Tuning a minibinder against a Lachnospiraceae protein

The target is a gamma-glutamylcyclotransferase AIG2-like domain-containing protein from Lachnospiraceae.

Target sequence, possibly a single domain: MHQIFVYGTLLKGMYNYEIYCSAEDSYRQKAYVDGLLYSLKGRRYPALIEGKERIAGEIHEVSEQTLKKIDELESYFGEGHPENEYDKKFVMAYAEDGSEIGEVPVYFYNIRNEKNRALLDQRITCNDYRKYVE

Starting binder: SELEEKAEIAKELAKKVKDKDLKSMVERLIKFYYKNPDSGKYLNEALLEQMENFESKMRRALQ

A model of the two together, with the target as the first chain:
Amino acid sequence: MHQIFVYGTLLKGMYNYEIYCSAEDSYRQKAYVDGLLYSLKGRRYPALIEGKERIAGEIHEVSEQTLKKIDELESYFGEGHPENEYDKKFVMAYAEDGSEIGEVPVYFYNIRNEKNRALLDQRITCNDYRKYVE
Amino acid sequence: SELEEKAEIAKELAKKVKDKDLKSMVERLIKFYYKNPDSGKYLNEALLEQMENFESKMRRALQ
């Protein structure tokens, strides 16, 4: 089993959670990571880039099989791959009270790719994708 | 609606698909749509995109 931090379409109750997470996968807890959250032009999913704001999300525990399907969903082809839409990076996750939970992998939007950078749209200033799409 | 049409197509294709994982994922997508039929323009467009993606996957699996 692997922990991941999600902040977008894989949030519990969102459609990709229902599609990709099977009976062996589980939501664990609300969590926060440091970053900046953006919308993307012509896309219905968010982009997380490095930053100092607390971004709301969830830690899920998923099987290796589910993780491979999520890597595919995120167009993550391996560490440092120039064609990645998202990079997988380990960062500290925080609980709602501010205490450290531990380092977890997070899918950060790959801004080294020029085509990806061109799609960055607006800041999601509420830092909470679930609230943004409600 | 376009999303309703896509959901019905996906339901028919899923009956034929032999890949258990693909079939199960599509069935969960369809179930989500019928449970949330009025999700607003933003999420409806997101669901349409996923319906089209999974339809492509199913058609390739059936070739």

Every structure and binding outcome here comes from prediction, and none has been measured.

Is F54→L, in the binder's third helix, a gain or a loss for binding? A large predicted loss against the reference, meaning the best design so far, for now the starting binder. F54 rests against the target's I19 and Y20, and with leucine the mutant has no reliable pose. Leucine is hydrophobic too, but may be too small to cover this patch.

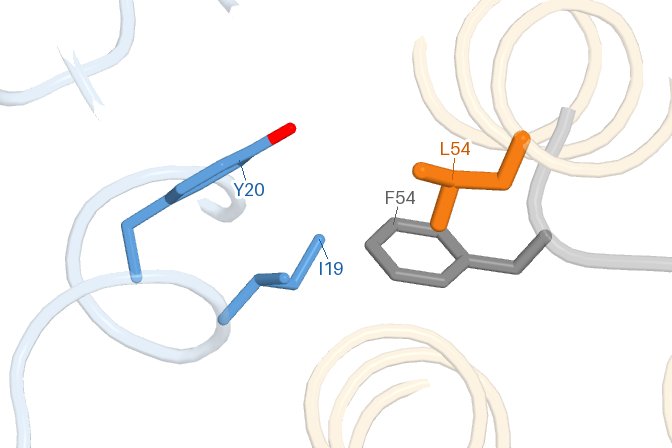
F54→L beside target I19 and Y20, with the old side chain in gray, the new one in orange and target residues in blue. Here and below, any dashes link polar atoms that lie close in one sampled model; only those that persist from model to model count as bonds in the text.

What is the expected effect of F54→M? It is expected to diminish binding sharply. Methionine reaches the target's Y20 but not I19, and contacts gained elsewhere do not compensate. A flexible chain seems a poor stand-in for a broad, flat ring.

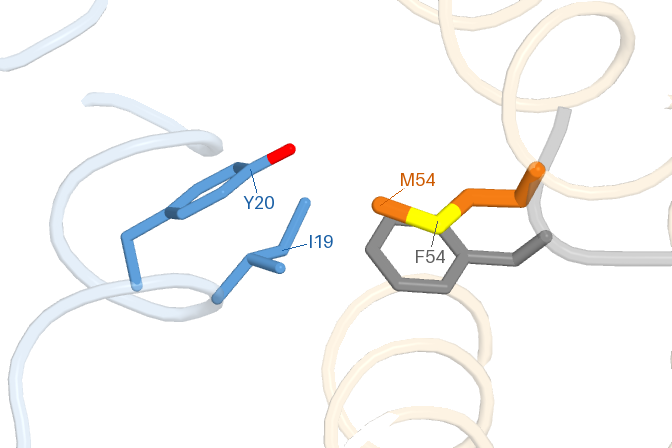
F54→M beside target I19 and Y20.

Does Y42→E, also in the third helix, make binding stronger or weaker? Neither: the prediction is about equal, and the reference stays. Y42 lies against the target's R44, Y129 and V133 and hydrogen-bonds to Y129, whereas glutamate only grazes R44. The contacts do not explain why giving up so much costs so little.

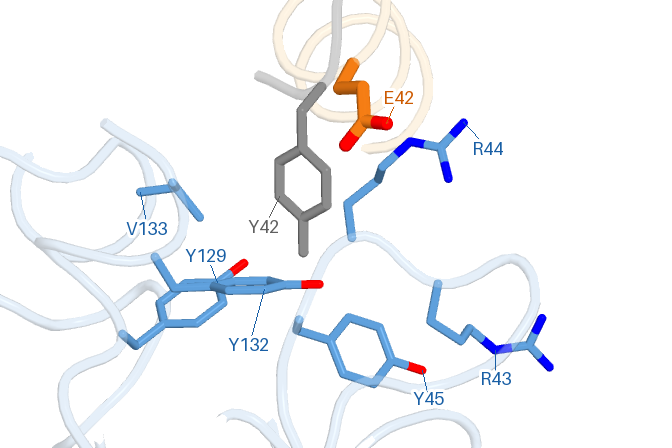
Y42→E with target R44, Y129, Y132 and V133.

Which way does binding move with D21→Y, in the second helix? Downward, the prediction says. Tyrosine keeps the hydrogen bond to the target's Q65 but loses aspartate's salt bridge with the target's K69. A negative charge probably suits that lysine better than a neutral ring.

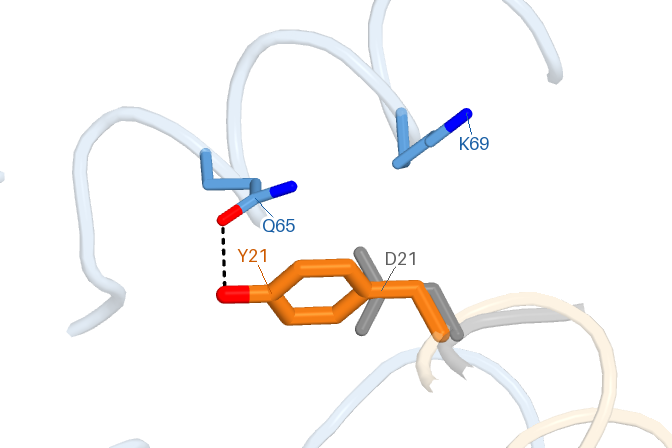
D21→Y near target Q65 and K69.

Is L29→A, further along the second helix, a gain or a loss? A predicted loss. Alanine still touches the target's I19, but hydrogen bonds disappear from binder D21 to target Q65 and from binder R28 to the backbone of target E18. Leucine's shape may help seat the surrounding helix.

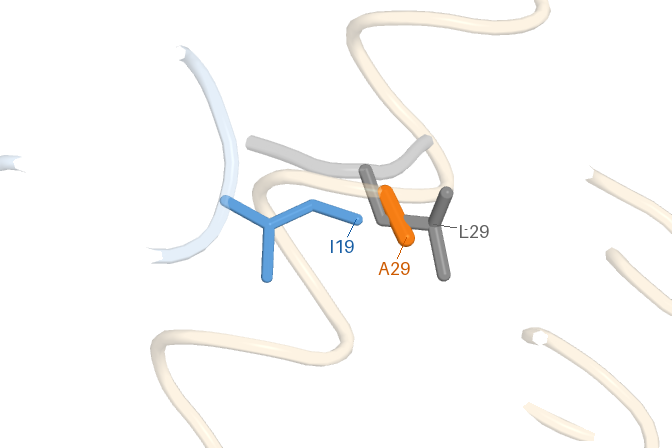
L29→A beside target I19.

What should we expect from F32→Y, in the second helix? It is expected to enhance binding greatly, and this mutant becomes the reference. Tyrosine sits against the target's M14, Y15 and E18, just as phenylalanine does, while the binder's Y42 picks up a contact with the target's Y132. The added hydroxyl may suit this partly polar surface, though the contacts alone hardly account for so large a gain.

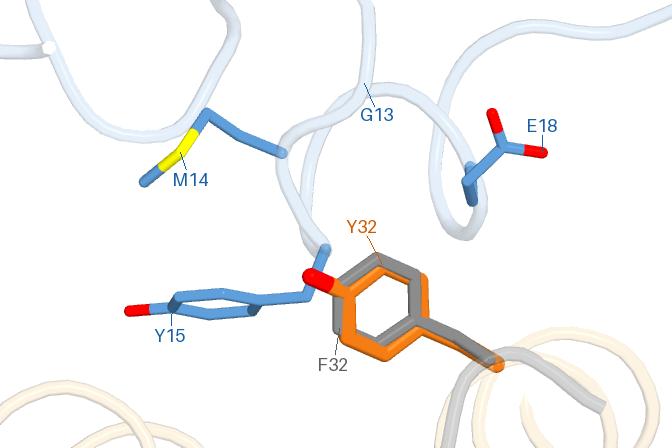
F32→Y with target G13, M14, Y15 and E18.

Stronger or weaker with M25→D, in the second helix? Much weaker, as modelled. Methionine lies across the target's I19, Y20 and K69. Aspartate keeps I19 and forms a salt bridge with K69, but lets go of Y20. Placing a short, charged side chain against a hydrophobic patch likely costs more than the bridge returns.

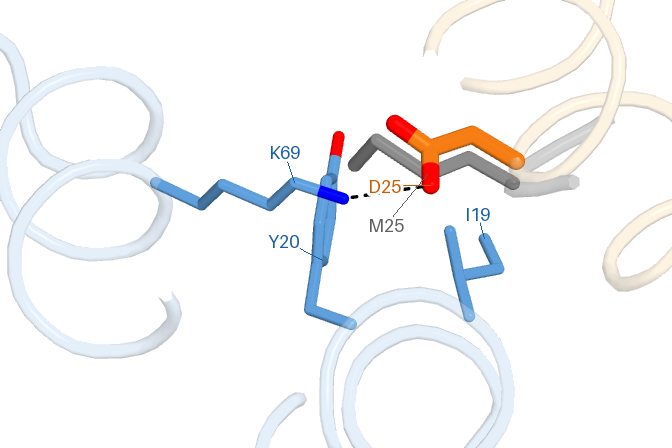
M25→D with target I19, Y20 and K69.

Where does binding go with M25→F? Steeply downward in the prediction. Methionine's contacts with the target's I19, Y20 and K69 give way to a complex with no dependable arrangement. Being hydrophobic is apparently not enough here, and a rigid ring may not fit the space.

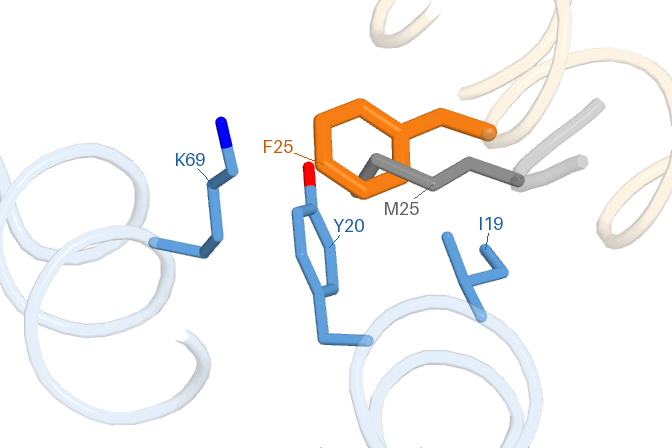
M25→F with target I19, Y20 and K69.

With Y32 now in the binder, is Y42→E a gain or a loss? A large predicted loss. In this reference Y42 touches the target's Y132 as well as R44, Y129 and V133, and glutamate again only brushes R44. The binder's Y32 also loses the target's M14, and new salt bridges elsewhere do not make up the difference. A substitution that is neutral in one design can be costly in a close relative.

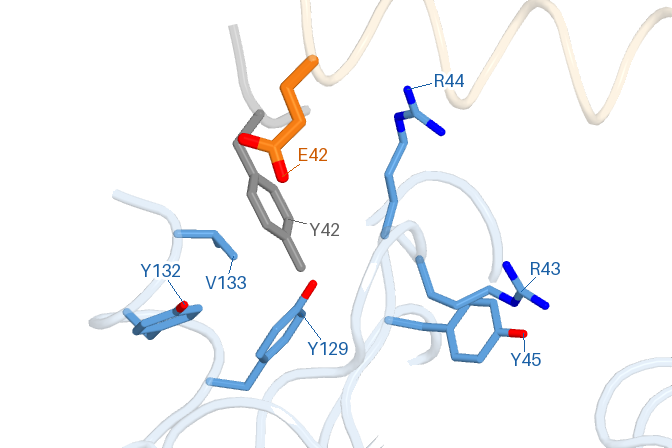
Y42→E with target R44, Y129, Y132 and V133.

What is the expected effect of R28→K, in the second helix? It is expected to enhance binding, and the new reference carries both K28 and Y32. Arginine hydrogen-bonds to the backbone of the target's E18 and I19. Lysine still leans on those residues but bonds to the backbone of the target's C21 instead. The charge is unchanged, so the benefit may lie in how lysine's compact tip meets that loop.

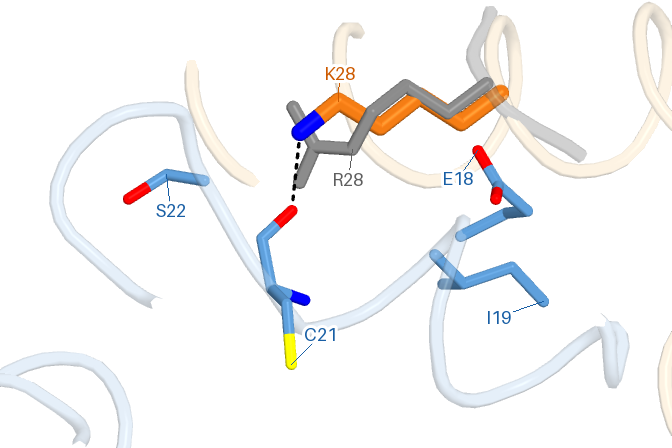
R28→K with target E18, I19, C21 and S22.

Is the Y32→A mutant stronger or weaker? Far weaker, by prediction. In the current reference, Y32 covers the target's M14, Y15 and E18 and also hydrogen-bonds to the backbone of its G13. Alanine has neither ring nor hydroxyl, and the mutant cannot be placed with confidence, which suggests that Y32 is an anchor.

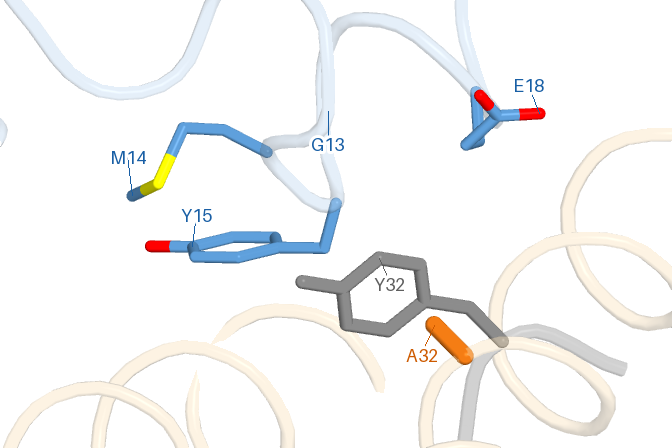
Y32→A, laid onto the earlier design's pose, with target G13, M14, Y15 and E18.

Which way does Y42→E move binding once the binder has both K28 and Y32? Sharply downward, as computed. The substitution removes the ring that meets the target's R44, Y129, Y132 and V133, and no convincing pose emerges. Both designs carrying Y32 seem to depend on Y42.

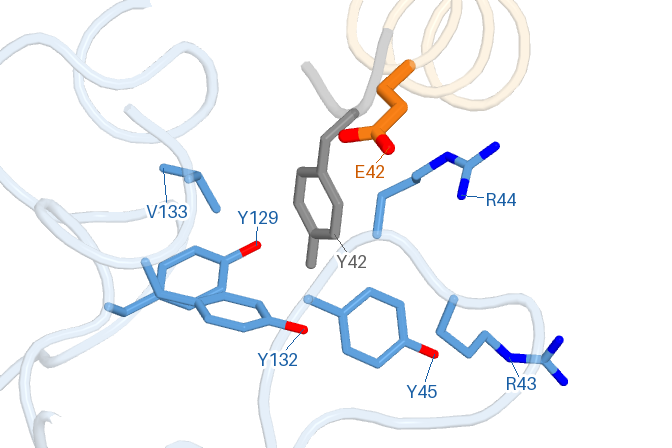
Y42→E with target R44, Y129, Y132 and V133.

Is K28→M a gain or a loss? A heavy predicted loss. Methionine is roughly as long as lysine and could in principle lie along the target's E18 and I19, but it cannot donate a hydrogen bond to the backbone of C21. The mutant finds no settled pose, pointing to a need for the charged, hydrogen-bonding tip that lysine and arginine both offer.

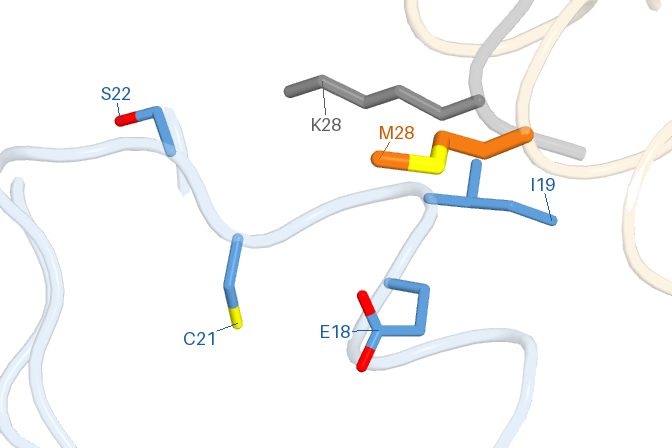
K28→M with target E18, I19, C21 and S22.

What should F54→Y do? It is expected to diminish binding. Tyrosine only skims the target's I19 and Y20, where phenylalanine sits closely, and the losses elsewhere include the hydrogen bond from binder Q50 to target N16. The same added hydroxyl that helps at binder position 32 seems to disturb this more hydrophobic spot.

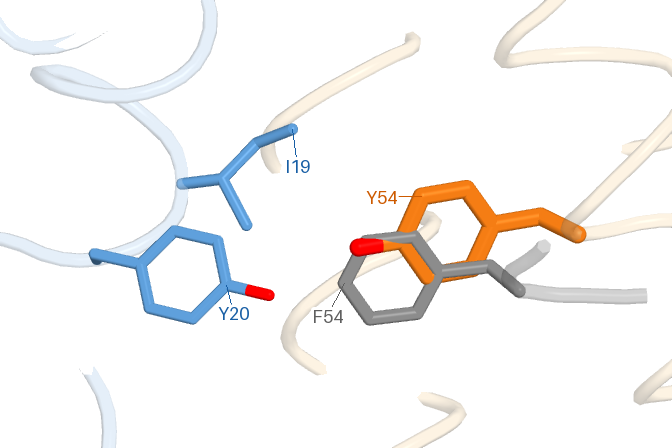
F54→Y beside target I19 and Y20.

Stronger or weaker with L29→I? Much weaker in the prediction. Both side chains touch the target's I19 and no other contact changes, so the contacts leave this unexplained. One possibility is that isoleucine, which branches close to the backbone, sits less comfortably in the helix.

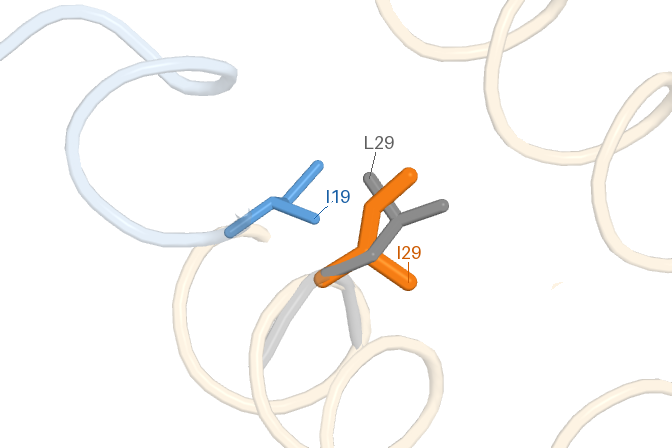
L29→I beside target I19.

Where does L29→A take binding in the current reference? A long way down, as modelled. Alanine again keeps the contact with the target's I19, but this time the binder's F54 comes off the target's Y20. That fits the idea that leucine helps position other parts of the interface.

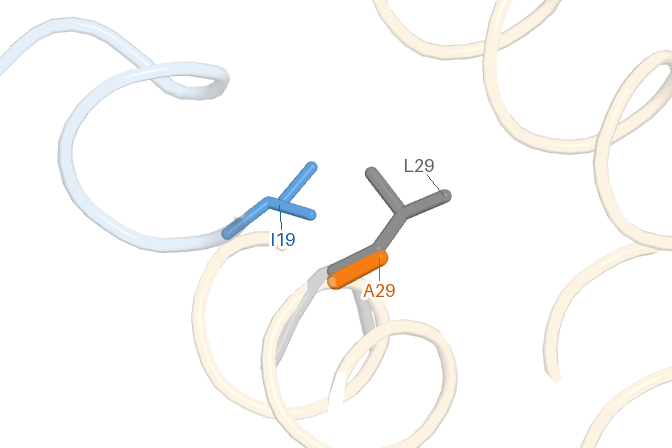
L29→A beside target I19.

Is G40→A, in the loop before the third helix, a gain or a loss? Seemingly neither: the prediction is a wash, and the reference keeps glycine. G40 has no consistent contact with the target, and alanine only just reaches the target's V133 and E134, probably too lightly to matter.

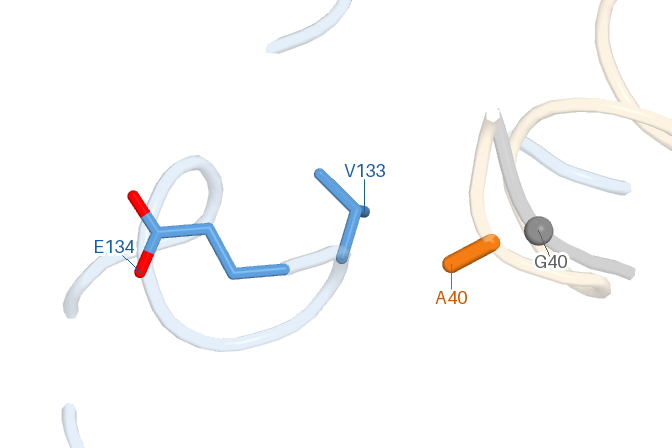
G40→A near target V133 and E134.

What is the expected effect of E49→G, in the third helix? It is expected to diminish binding greatly. E49 lies against the target's R43 and R44 and hydrogen-bonds to the R44 backbone, while glycine makes no lasting contact. The substitution removes a negative charge beside a positive loop, and glycine may also loosen the helix.

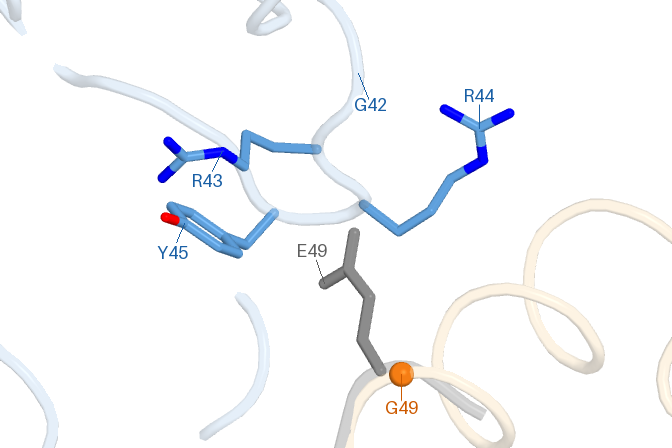
E49→G with target G42, R43, R44 and Y45.

Does M25→L make binding stronger or weaker? Far weaker, the prediction says. Leucine keeps methionine's contacts with the target's I19 and Y20, but binder K28 loses target E18 and binder F54 loses target Y20. The branched side chain may nudge its neighbours out of place.

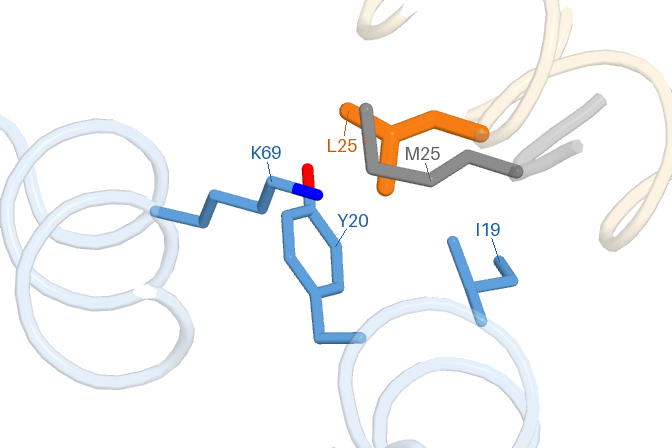
M25→L with target I19, Y20 and K69.

The best design overall carries F32→Y and R28→K and is predicted to bind far better than the start, with a confidently modelled interface.

Final binder: SELEEKAEIAKELAKKVKDKDLKSMVEKLIKYYYKNPDSGKYLNEALLEQMENFESKMRRALQ

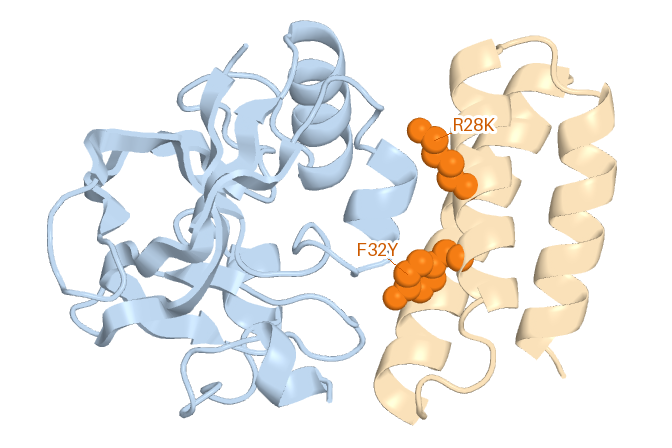
The final complex, with the target in pale blue, the binder in pale orange and the side chains from R28→K and F32→Y as orange spheres.

The predictions favor a binder that covers the target's I19 and Y20 with precisely shaped hydrophobic side chains: methionine at 25, leucine at 29 and phenylalanine at 54. They also favor tyrosine at binder position 32, with its ring on the target's M14, Y15 and E18 and its hydroxyl within reach of the G13 backbone. Once that is in place, tyrosine at binder position 42 matters too, spanning the target's R44, Y129, Y132 and V133.

Around these, the favored binder residues are charged: lysine at 28 for the target's C21 backbone, aspartate at 21 for its K69, and glutamate at 49 for its R43 and R44. The binder's L43, E45, A46, L47 and Q50 also touch the target but remain untested. The predictions argue against trimming the tested interface residues to alanine or glycine, putting charge on the hydrophobic patch, or removing the charges around it. They also argue against treating look-alikes as safe, since M25→L, L29→I and F54→Y all lower predicted binding.